The surface this antibody Fv covers on its target, a BolA family transcriptional regulator from a Planctomycetota bacterium, is a helical face and the neighbouring strand. All structures and binding outcomes here are computed predictions, with no measured affinities behind them.

Target sequence: MENQDIAKIITDAISGASCEVTDLTGTADHWGVKVVWSGFAELPLIQQHKKVMEAVRPYMTDGTNEIHAVQISTFSEND

Starting design: VH: QVQLQQSGPGLVKPSQTLSLTCTVAGGSVGEVNSEESWIRQPAGKGLEWIGRIRRGGRTFYNPSLKSRVTISVDTSKNQFSLRLSSVTAEDTAVYYCAREYLEDFGEIQLKQVWGKGTTVTVSS VL: AIRMTQSPSSLSASVGDRVTITCQASQDIDDSLNWYQQKPGKAPKLLIYVASRPQTGVPSRFSGSGFGTDFTFTISSLQPEDIATYYCQQTYGNVYTFGQGTKLEIK

Predicted complex (target, then binder):
């Protein structure tokens, strides 16, 4: 998978969100994802992370195994 | 292994401001995946949530206390604080600070740590 | 604010018993509910978050279930060290609320 594929998976699942993706290890299997979505302002932190994780879960170990790990950061607005 | 160290006076006179501080060890206050909070418990009674502070300084307070409470962060000292103004005997309680943070890798894990508590007595 | 009604307020049980504590929210809170254990003189300890997920290191005899308004906390086989007061807490939205607590004793 490429950075843009991961970003699209997340933005398709969370309408109106934007996503920045970083290859944390250079191995294309450990990703940092920064997700900005105004709707996160109404959610507790754990629910924000759950929403992102649910989007990528089909591609993780129990799915296609293309994504091995994600580090999630969630924001309600751009910094 | 995040730990919380509480500090602040145990005795406050009526009408004064209660000020408590919680120092984070083994982590950084204001980290993107963390949140800090204050909780209190009068002797022999249940837990009462006071409020929380999120990254960026956004705060959320118990509506019954909102007019009197301020939670703040000092990143240079790695601390977060509670101020409660115009105290009465009804504010006598054990005050706890708490911090939660998320570790996301193969699965989301929430970790929560609490301070040991500070007994605060409001008395003349 | 969302009110949490916890039942029972106190409970006596024998070692090895299955113990069940319930919480009812005054509105739909999805799975946004935590369970805490508090031993005398100690800070509360988070056991279960998002209704059913145990915090790391929590013994497997502790479990939670529910969604919406009705939530259940279970100790599958009561141990002597489980003497404590148990609290639910809703974490829906921005303002959180604890239940009144359940004092658990060994008879």
């Amino acid at each position: 998978m490429e950075n843009q594929d991961i970003a699209k998976i997340i933005t398709d699942a969370i309408s109106g969100a934007s996503c920045e993706v970083t290859d944390l290890t250079g191995t294309a299997d450990h990703w940092g994802v920064k997700v900005v979505w105004s709707g996160f302002a109404e959610l507790p932190l754990i629910q924000q992370h759950k929403k992102v994780m649910e989007a990528v879960r089909p591609y993780m170990t129990d799915g296609t195994n293309e994504i091995h790990a994600v580090q999630i950061s969630t924001f309600s607005e751009n910094d | 292994q995040v730990q919380l160290q509480q500090s602040g006076p145990g005795l406050v006179k009526p009408s004064q401001t209660l000020s408590l501080t919680c120092t984070v060890a083994g982590g950084s206050v204001g980290e993107v995946n963390s949140e800090e909070s204050w909780i209190r418990q009068p002797a022999g009674k249940g837990l009462e949530w006071i409020g929380r502070i999120r990254r960026g300084g956004r705060t959320f307070y118990n509506p019954s206390l909102k007019s009197r409470v301020t939670i703040s962060v000092d990143t240079s000292k790695n601390q977060f604080s509670l101020r409660l103004s115009s105290v009465t005997a009804e504010d006598t309680a054990v005050y706890y600070c708490a911090r939660e943070y998320l570790e996301d890798f193969g699965e989301i894990q929430l970790k929560q740590v609490w301070g040991k508590g500070t007994t605060v007595t409001v008395s003349s | 604010a969302i009110r949490m009604t916890q039942s029972p307020s106190s409970l006596s049980a024998s070692v090895g018993d299955r113990v069940t504590i319930t919480c009812q929210a005054s509105q739909d809170i999805d799975d946004s509910l935590n369970w805490y254990q508090q031993k005398p003189g100690k800070a509360p300890k988070l056991l279960i978050y998002v209704a059913s997920r145990p915090q790391t290191g929590v013994p497997s005899r502790f479990s939670g279930s529910g969604f919406g308004t009705d939530f259940t906390f279970t100790i599958s086989s009561l141990q002597p060290e489980d003497i404590a007061t148990y609290y639910c807490q809703q974490t829906y939205g921005n303002v959180y609320t604890f239940g009144q607590g359940t004092k658990l004793e060994i008879k």

Numbering runs sequentially along each chain. Residues marked heavy-chain or light-chain are the antibody's, as are all swaps; other residues are the target's. Each step modifies the template, meaning the best design so far, and is compared with it.

Given heavy-chain p.Arg54Thr and p.Asp104Arg with light-chain p.Tyr96Pro, predicted binding drops sharply. Heavy-chain Asp104 hydrogen-bonds to His49 and rests against Ile72, whereas the long, positive arginine only grazes Gln71 and Ser73. Heavy-chain Asn33 also loses His49, and heavy-chain Phe105 its backbone bond to Val70. The threonine gives up a bond to the Leu43 backbone, and the proline a faint touch on Pro44. Disruption around His49 is a plausible cause, though no swap is isolated.

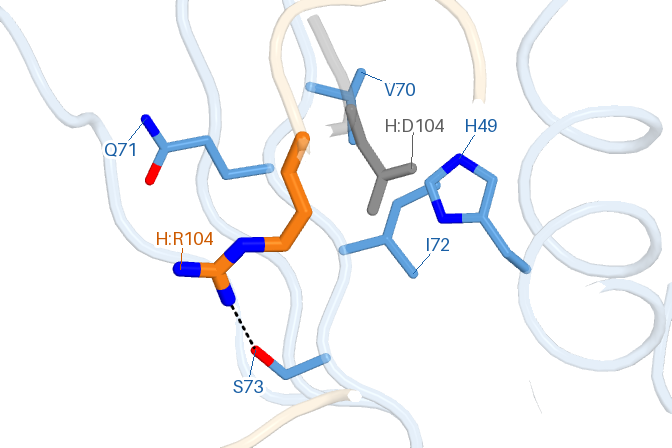
Heavy-chain p.Asp104Arg near His49 and Val70 to Ser73, with the old side chain gray, the new one orange and target residues blue. Dashes in these pictures mark polar contacts in a single prediction; a bond that most other predictions lack is treated as absent in the text.

Heavy-chain p.Arg54Leu with p.Leu102Val is likely on par with the template, which stays. The smaller valine still meets Leu45, Ile46 and His49, and heavy-chain Ile108 now reaches Ile46 too. Leucine cannot supply the arginine's hydrogen bond to the Leu43 backbone, which suggests that bond is dispensable.

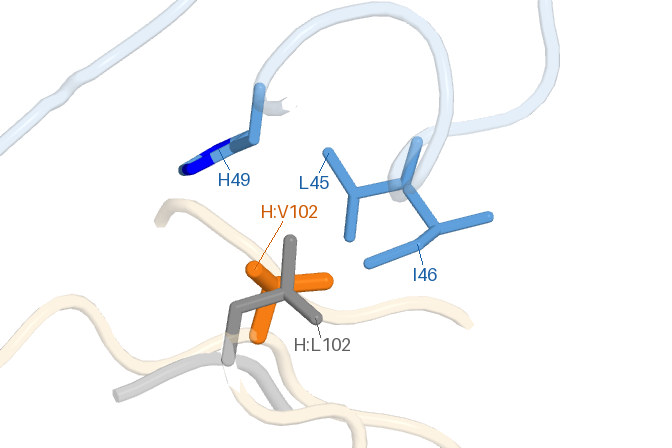
Heavy-chain p.Leu102Val beside Leu45, Ile46 and His49.

The binder bearing light-chain p.Asp30His, p.Asp31Leu and p.Tyr96Ile is predicted to engage the target far less tightly. Light-chain Asp31 hydrogen-bonds to Gln47 and forms a salt bridge with Lys50; leucine does neither. The other swaps remove faint contacts with Gln47 and Pro44, and new bonds elsewhere fail to compensate. Stripping negative charge from beside Lys50 probably contributes to the loss.

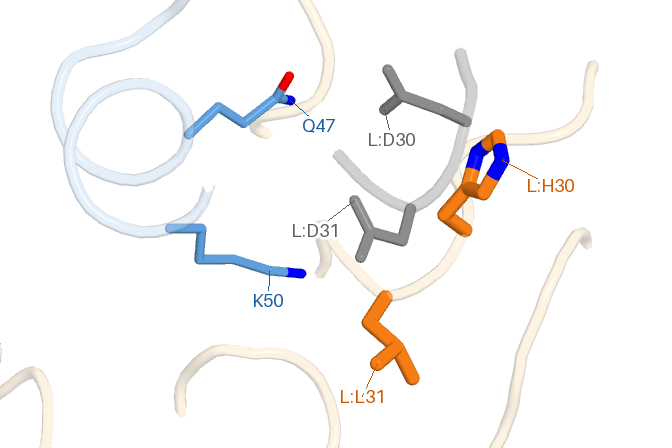
Light-chain p.Asp31Leu and p.Asp30His beside Gln47 and Lys50.

According to the structural model, heavy-chain p.Val32Tyr with p.Asn33Tyr decreases binding. The first tyrosine keeps the valine's contacts with Ser73 and Phe75. The second merely brushes the surface, where the compact asparagine hydrogen-bonds to both His49 and the Ile72 backbone. That lost polar fit is the likelier cause.

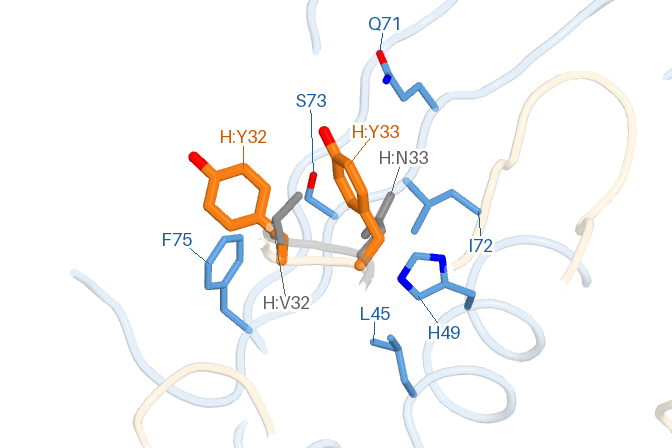
Heavy-chain p.Val32Tyr and p.Asn33Tyr near Leu45, His49, Ile72, Ser73 and Phe75.

Heavy-chain p.Val32Lys and p.Leu110Ile with light-chain p.Val50Pro make the antibody bind about the same in the prediction. The lysine hydrogen-bonds to Ser73 and keeps Phe75, the isoleucine keeps Ile46, and the proline loses Ile46. Gains elsewhere, including a salt bridge from light-chain Asp30 to Lys50, bring no net benefit. The starting design remains the template.

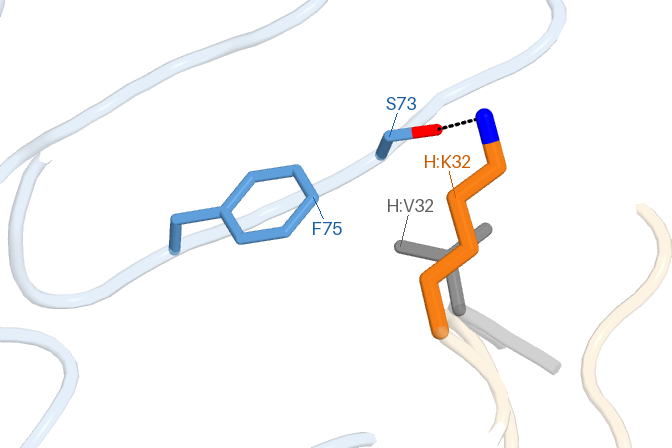
Heavy-chain p.Val32Lys beside Ser73 and Phe75.

Predicted binding rises with heavy-chain p.Arg55Tyr and light-chain p.Val95Glu, and this pair enters the template. The arginine, in CDR-H2, lies against Phe75 and forms a salt bridge with Asp79. Tyrosine gives up that bridge but touches both Leu45 and Phe75 and hydrogen-bonds to the Thr74 backbone. A ring with a polar tip seems suited to this greasy patch beside exposed backbone. Light-chain position 95 has no lasting target contact either way, although an indirect contribution remains possible.

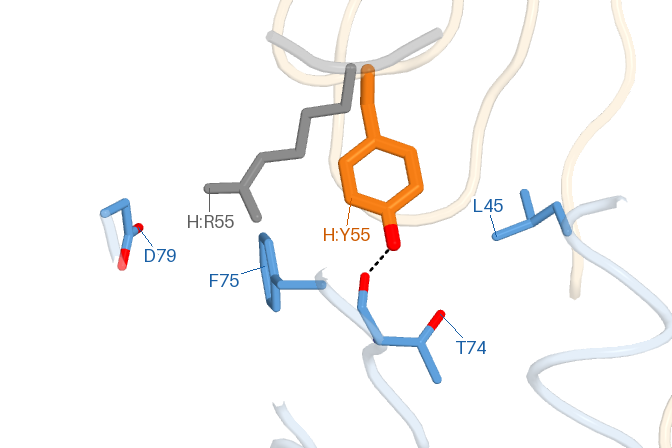
Heavy-chain p.Arg55Tyr among Leu45, Thr74, Phe75 and Asp79.

Light-chain p.Tyr49Phe, a framework swap, likely matches the template and is not kept. Either ring leans on Ile46, so the hydroxyl appears to add little at this nonpolar contact.

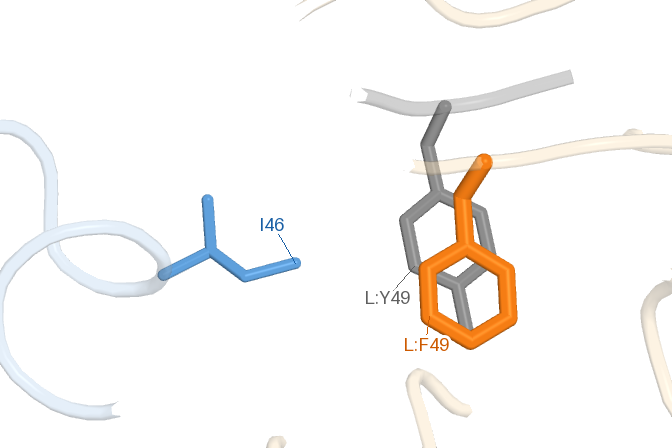
Light-chain p.Tyr49Phe beside Ile46.

With heavy-chain p.Leu102Trp alone, the antibody is expected to hold the target much less tightly. Tryptophan keeps the leucine's contacts with Leu45 and Ile46 but loses His49. Light-chain Asp31 also loses Gln47, and light-chain Tyr49 loses Ile46. Since valine fits here, the large indole probably crowds the helix and displaces neighbouring contacts.

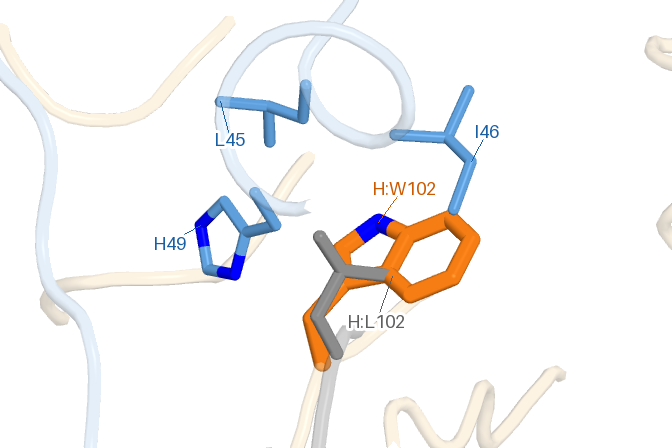
Heavy-chain p.Leu102Trp against Leu45, Ile46 and His49.

In the model, heavy-chain p.Tyr55Thr and p.Phe105Leu with light-chain p.Asp31Asn weaken binding. Threonine loses the tyrosine's hold on Leu45, Thr74 and Phe75. Heavy-chain Phe105, which in this template rests on Ala69, becomes a leucine with no stable contact. The neutral asparagine hydrogen-bonds to Lys50 but gives up the salt bridge and Gln47. New salt bridges elsewhere do not offset these losses, whose separate costs are unknown.

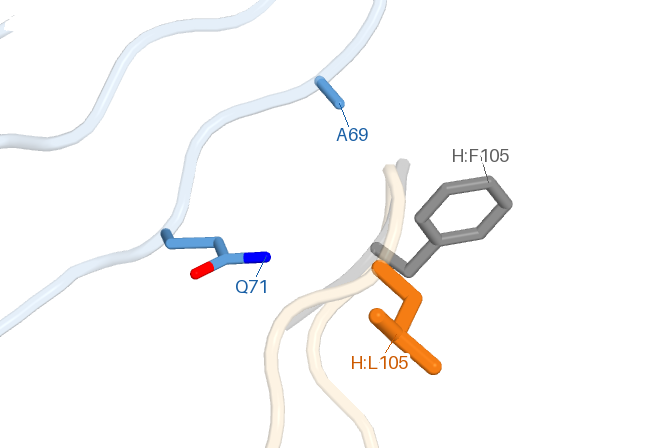
Heavy-chain p.Phe105Leu near Ala69 and Gln71.

Heavy-chain p.Tyr55His makes little difference to computed binding, so tyrosine stays. Histidine reproduces the contacts with Leu45 and Phe75 and the bond to the Thr74 backbone. This supports the idea that the site suits a flat ring able to donate a hydrogen bond.

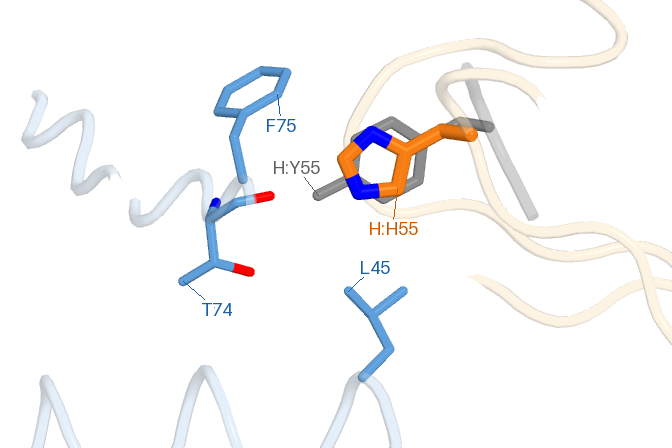
Heavy-chain p.Tyr55His among Leu45, Thr74 and Phe75.

Given heavy-chain p.Leu102Val, p.Phe105Gly and p.Ile108Val, modelled binding rises, and all three CDR-H3 swaps carry forward. Heavy-chain Val102 keeps Leu45, Ile46 and His49, while heavy-chain Val108 keeps His49 and Met53 but releases Ile46 and Lys50. The glycine trades the Ala69 contact for a backbone-to-backbone hydrogen bond with Val70, a bond the starting design also has. Heavy-chain Asp104 adds a bond from its backbone to Gln71. A slimmer, more flexible loop may settle better along the strand, but the credit belongs to the group.

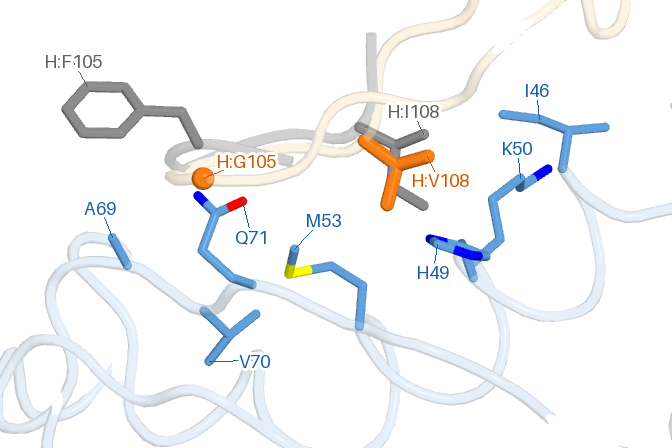
Heavy-chain p.Ile108Val and p.Phe105Gly near Ile46, His49, Lys50, Met53 and Ala69 to Gln71.

Heavy-chain p.Asp104Tyr with p.Val108Ile likely gives a far poorer binder than the template. Tyrosine still hydrogen-bonds to His49 and reaches Met53, and isoleucine regains Lys50. However, the aspartate's bonds to Gln71 and the Ile72 backbone disappear, heavy-chain Gly105 loses Val70, and heavy-chain Val102 loses Ile46. Isoleucine serves in earlier templates, so suspicion falls on the tyrosine, whose bulk may push the loop off the strand as arginine's seems to.

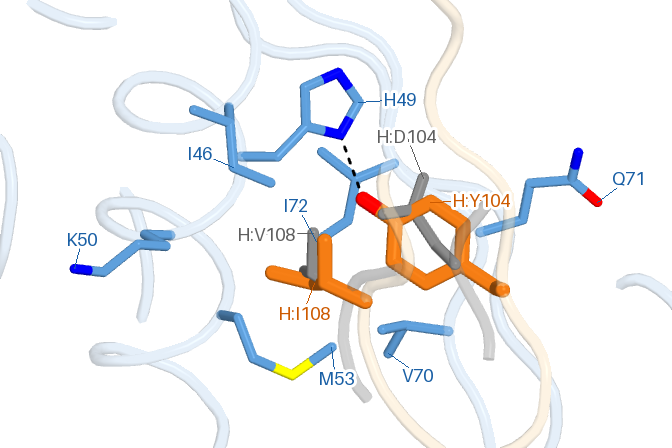
Heavy-chain p.Asp104Tyr and p.Val108Ile near Ile46, His49, Lys50, Met53 and Val70 to Ile72.

The antibody carrying heavy-chain p.Asn33Asp and p.Arg54Met engages the target less tightly in the prediction. Aspartate keeps His49 but loses the Ile72 backbone, plausibly because it lacks asparagine's hydrogen-bond donor. It also puts a like charge near heavy-chain Asp104, which no longer nestles against His49. Methionine drops the Leu43 bond and only skims Gln48. The earlier tolerance of leucine there points toward the aspartate as the cause.

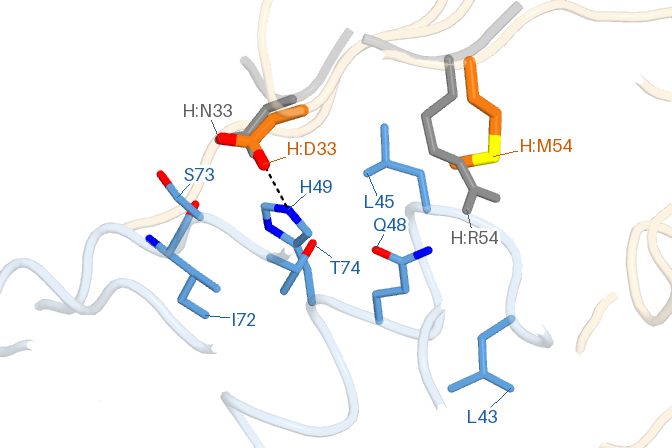
Heavy-chain p.Asn33Asp and p.Arg54Met near Leu43, Leu45, Gln48, His49 and Ile72 to Thr74.

According to the model, light-chain p.Thr91Asp increases binding, and it joins the template. The threonine, in CDR-L3, hardly reaches Pro44. Aspartate sits against Ile46 and hydrogen-bonds to Gln47 through both side chain and backbone. Light-chain Ser32 gains a bond to Lys50, while light-chain Asp31 releases Gln47, among other shifts. A short acid probably suits this spot because the glutamine offers donors and the helix carries positive charge nearby.

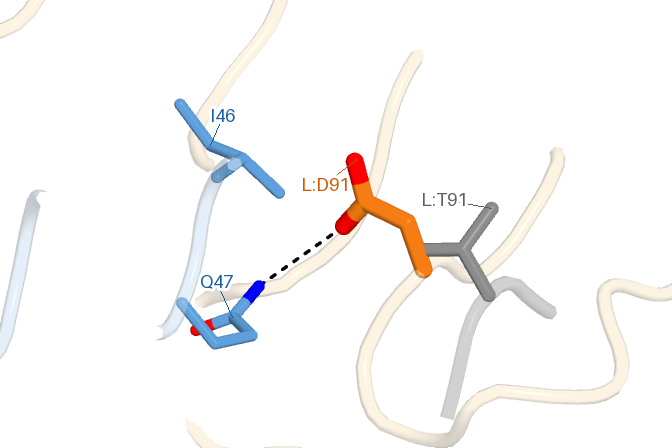
Light-chain p.Thr91Asp beside Ile46 and Gln47.

Heavy-chain p.Arg54His is predicted to leave the antibody binding about as well as before, and arginine stays. Histidine exchanges the Leu43 backbone bond and the Pro44 contact for a contact with Leu45, while heavy-chain Arg52 takes up Pro44. The arginine again looks replaceable.

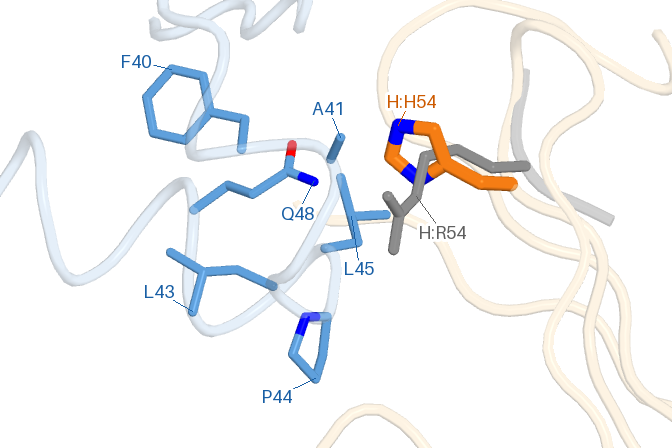
Heavy-chain p.Arg54His near Phe40, Ala41, Leu43 to Leu45 and Gln48.

The best design overall is this template, predicted to bind far better than the starting design, with a confidently modelled interface. It carries heavy-chain p.Arg55Tyr, p.Leu102Val, p.Phe105Gly and p.Ile108Val, and light-chain p.Thr91Asp and p.Val95Glu.

Final design: VH: QVQLQQSGPGLVKPSQTLSLTCTVAGGSVGEVNSEESWIRQPAGKGLEWIGRIRYGGRTFYNPSLKSRVTISVDTSKNQFSLRLSSVTAEDTAVYYCAREYVEDGGEVQLKQVWGKGTTVTVSS VL: AIRMTQSPSSLSASVGDRVTITCQASQDIDDSLNWYQQKPGKAPKLLIYVASRPQTGVPSRFSGSGFGTDFTFTISSLQPEDIATYYCQQDYGNEYTFGQGTKLEIK

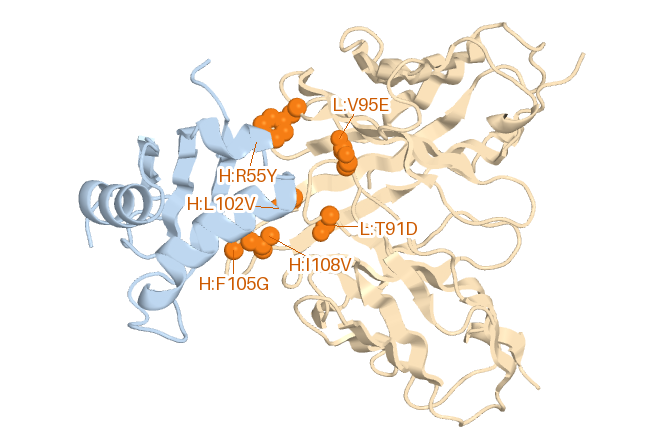
The whole final complex, with the target pale blue, the antibody pale orange and side chains that differ from the start as orange spheres.

For this target, the predictions favor compact polar residues where His49 meets the strand: heavy-chain Asn33 and Asp104, each bonding to His49 and the Ile72 backbone. They favor modest aliphatic side chains at heavy-chain 102 and 108, covering Leu45, Ile46, His49 and Met53, in a loop whose Gly105 pairs with the Val70 backbone. The Leu45, Thr74 and Phe75 patch suits tyrosine or histidine at heavy-chain 55. Gln47 and Lys50 suit acids and hydrogen-bond partners, supplied by light-chain Asp30, Asp31, Ser32 and Asp91. Heavy-chain Glu107 pairs with Arg57, although that position is never varied.

Heavy-chain 32 and 54 appear more forgiving, and light-chain 49 does without its hydroxyl. The predictions argue most directly against tryptophan at heavy-chain 102. On evidence from combined swaps, they also disfavor large side chains at heavy-chain 104, replacing heavy-chain Asn33, and removing the acids that face Lys50.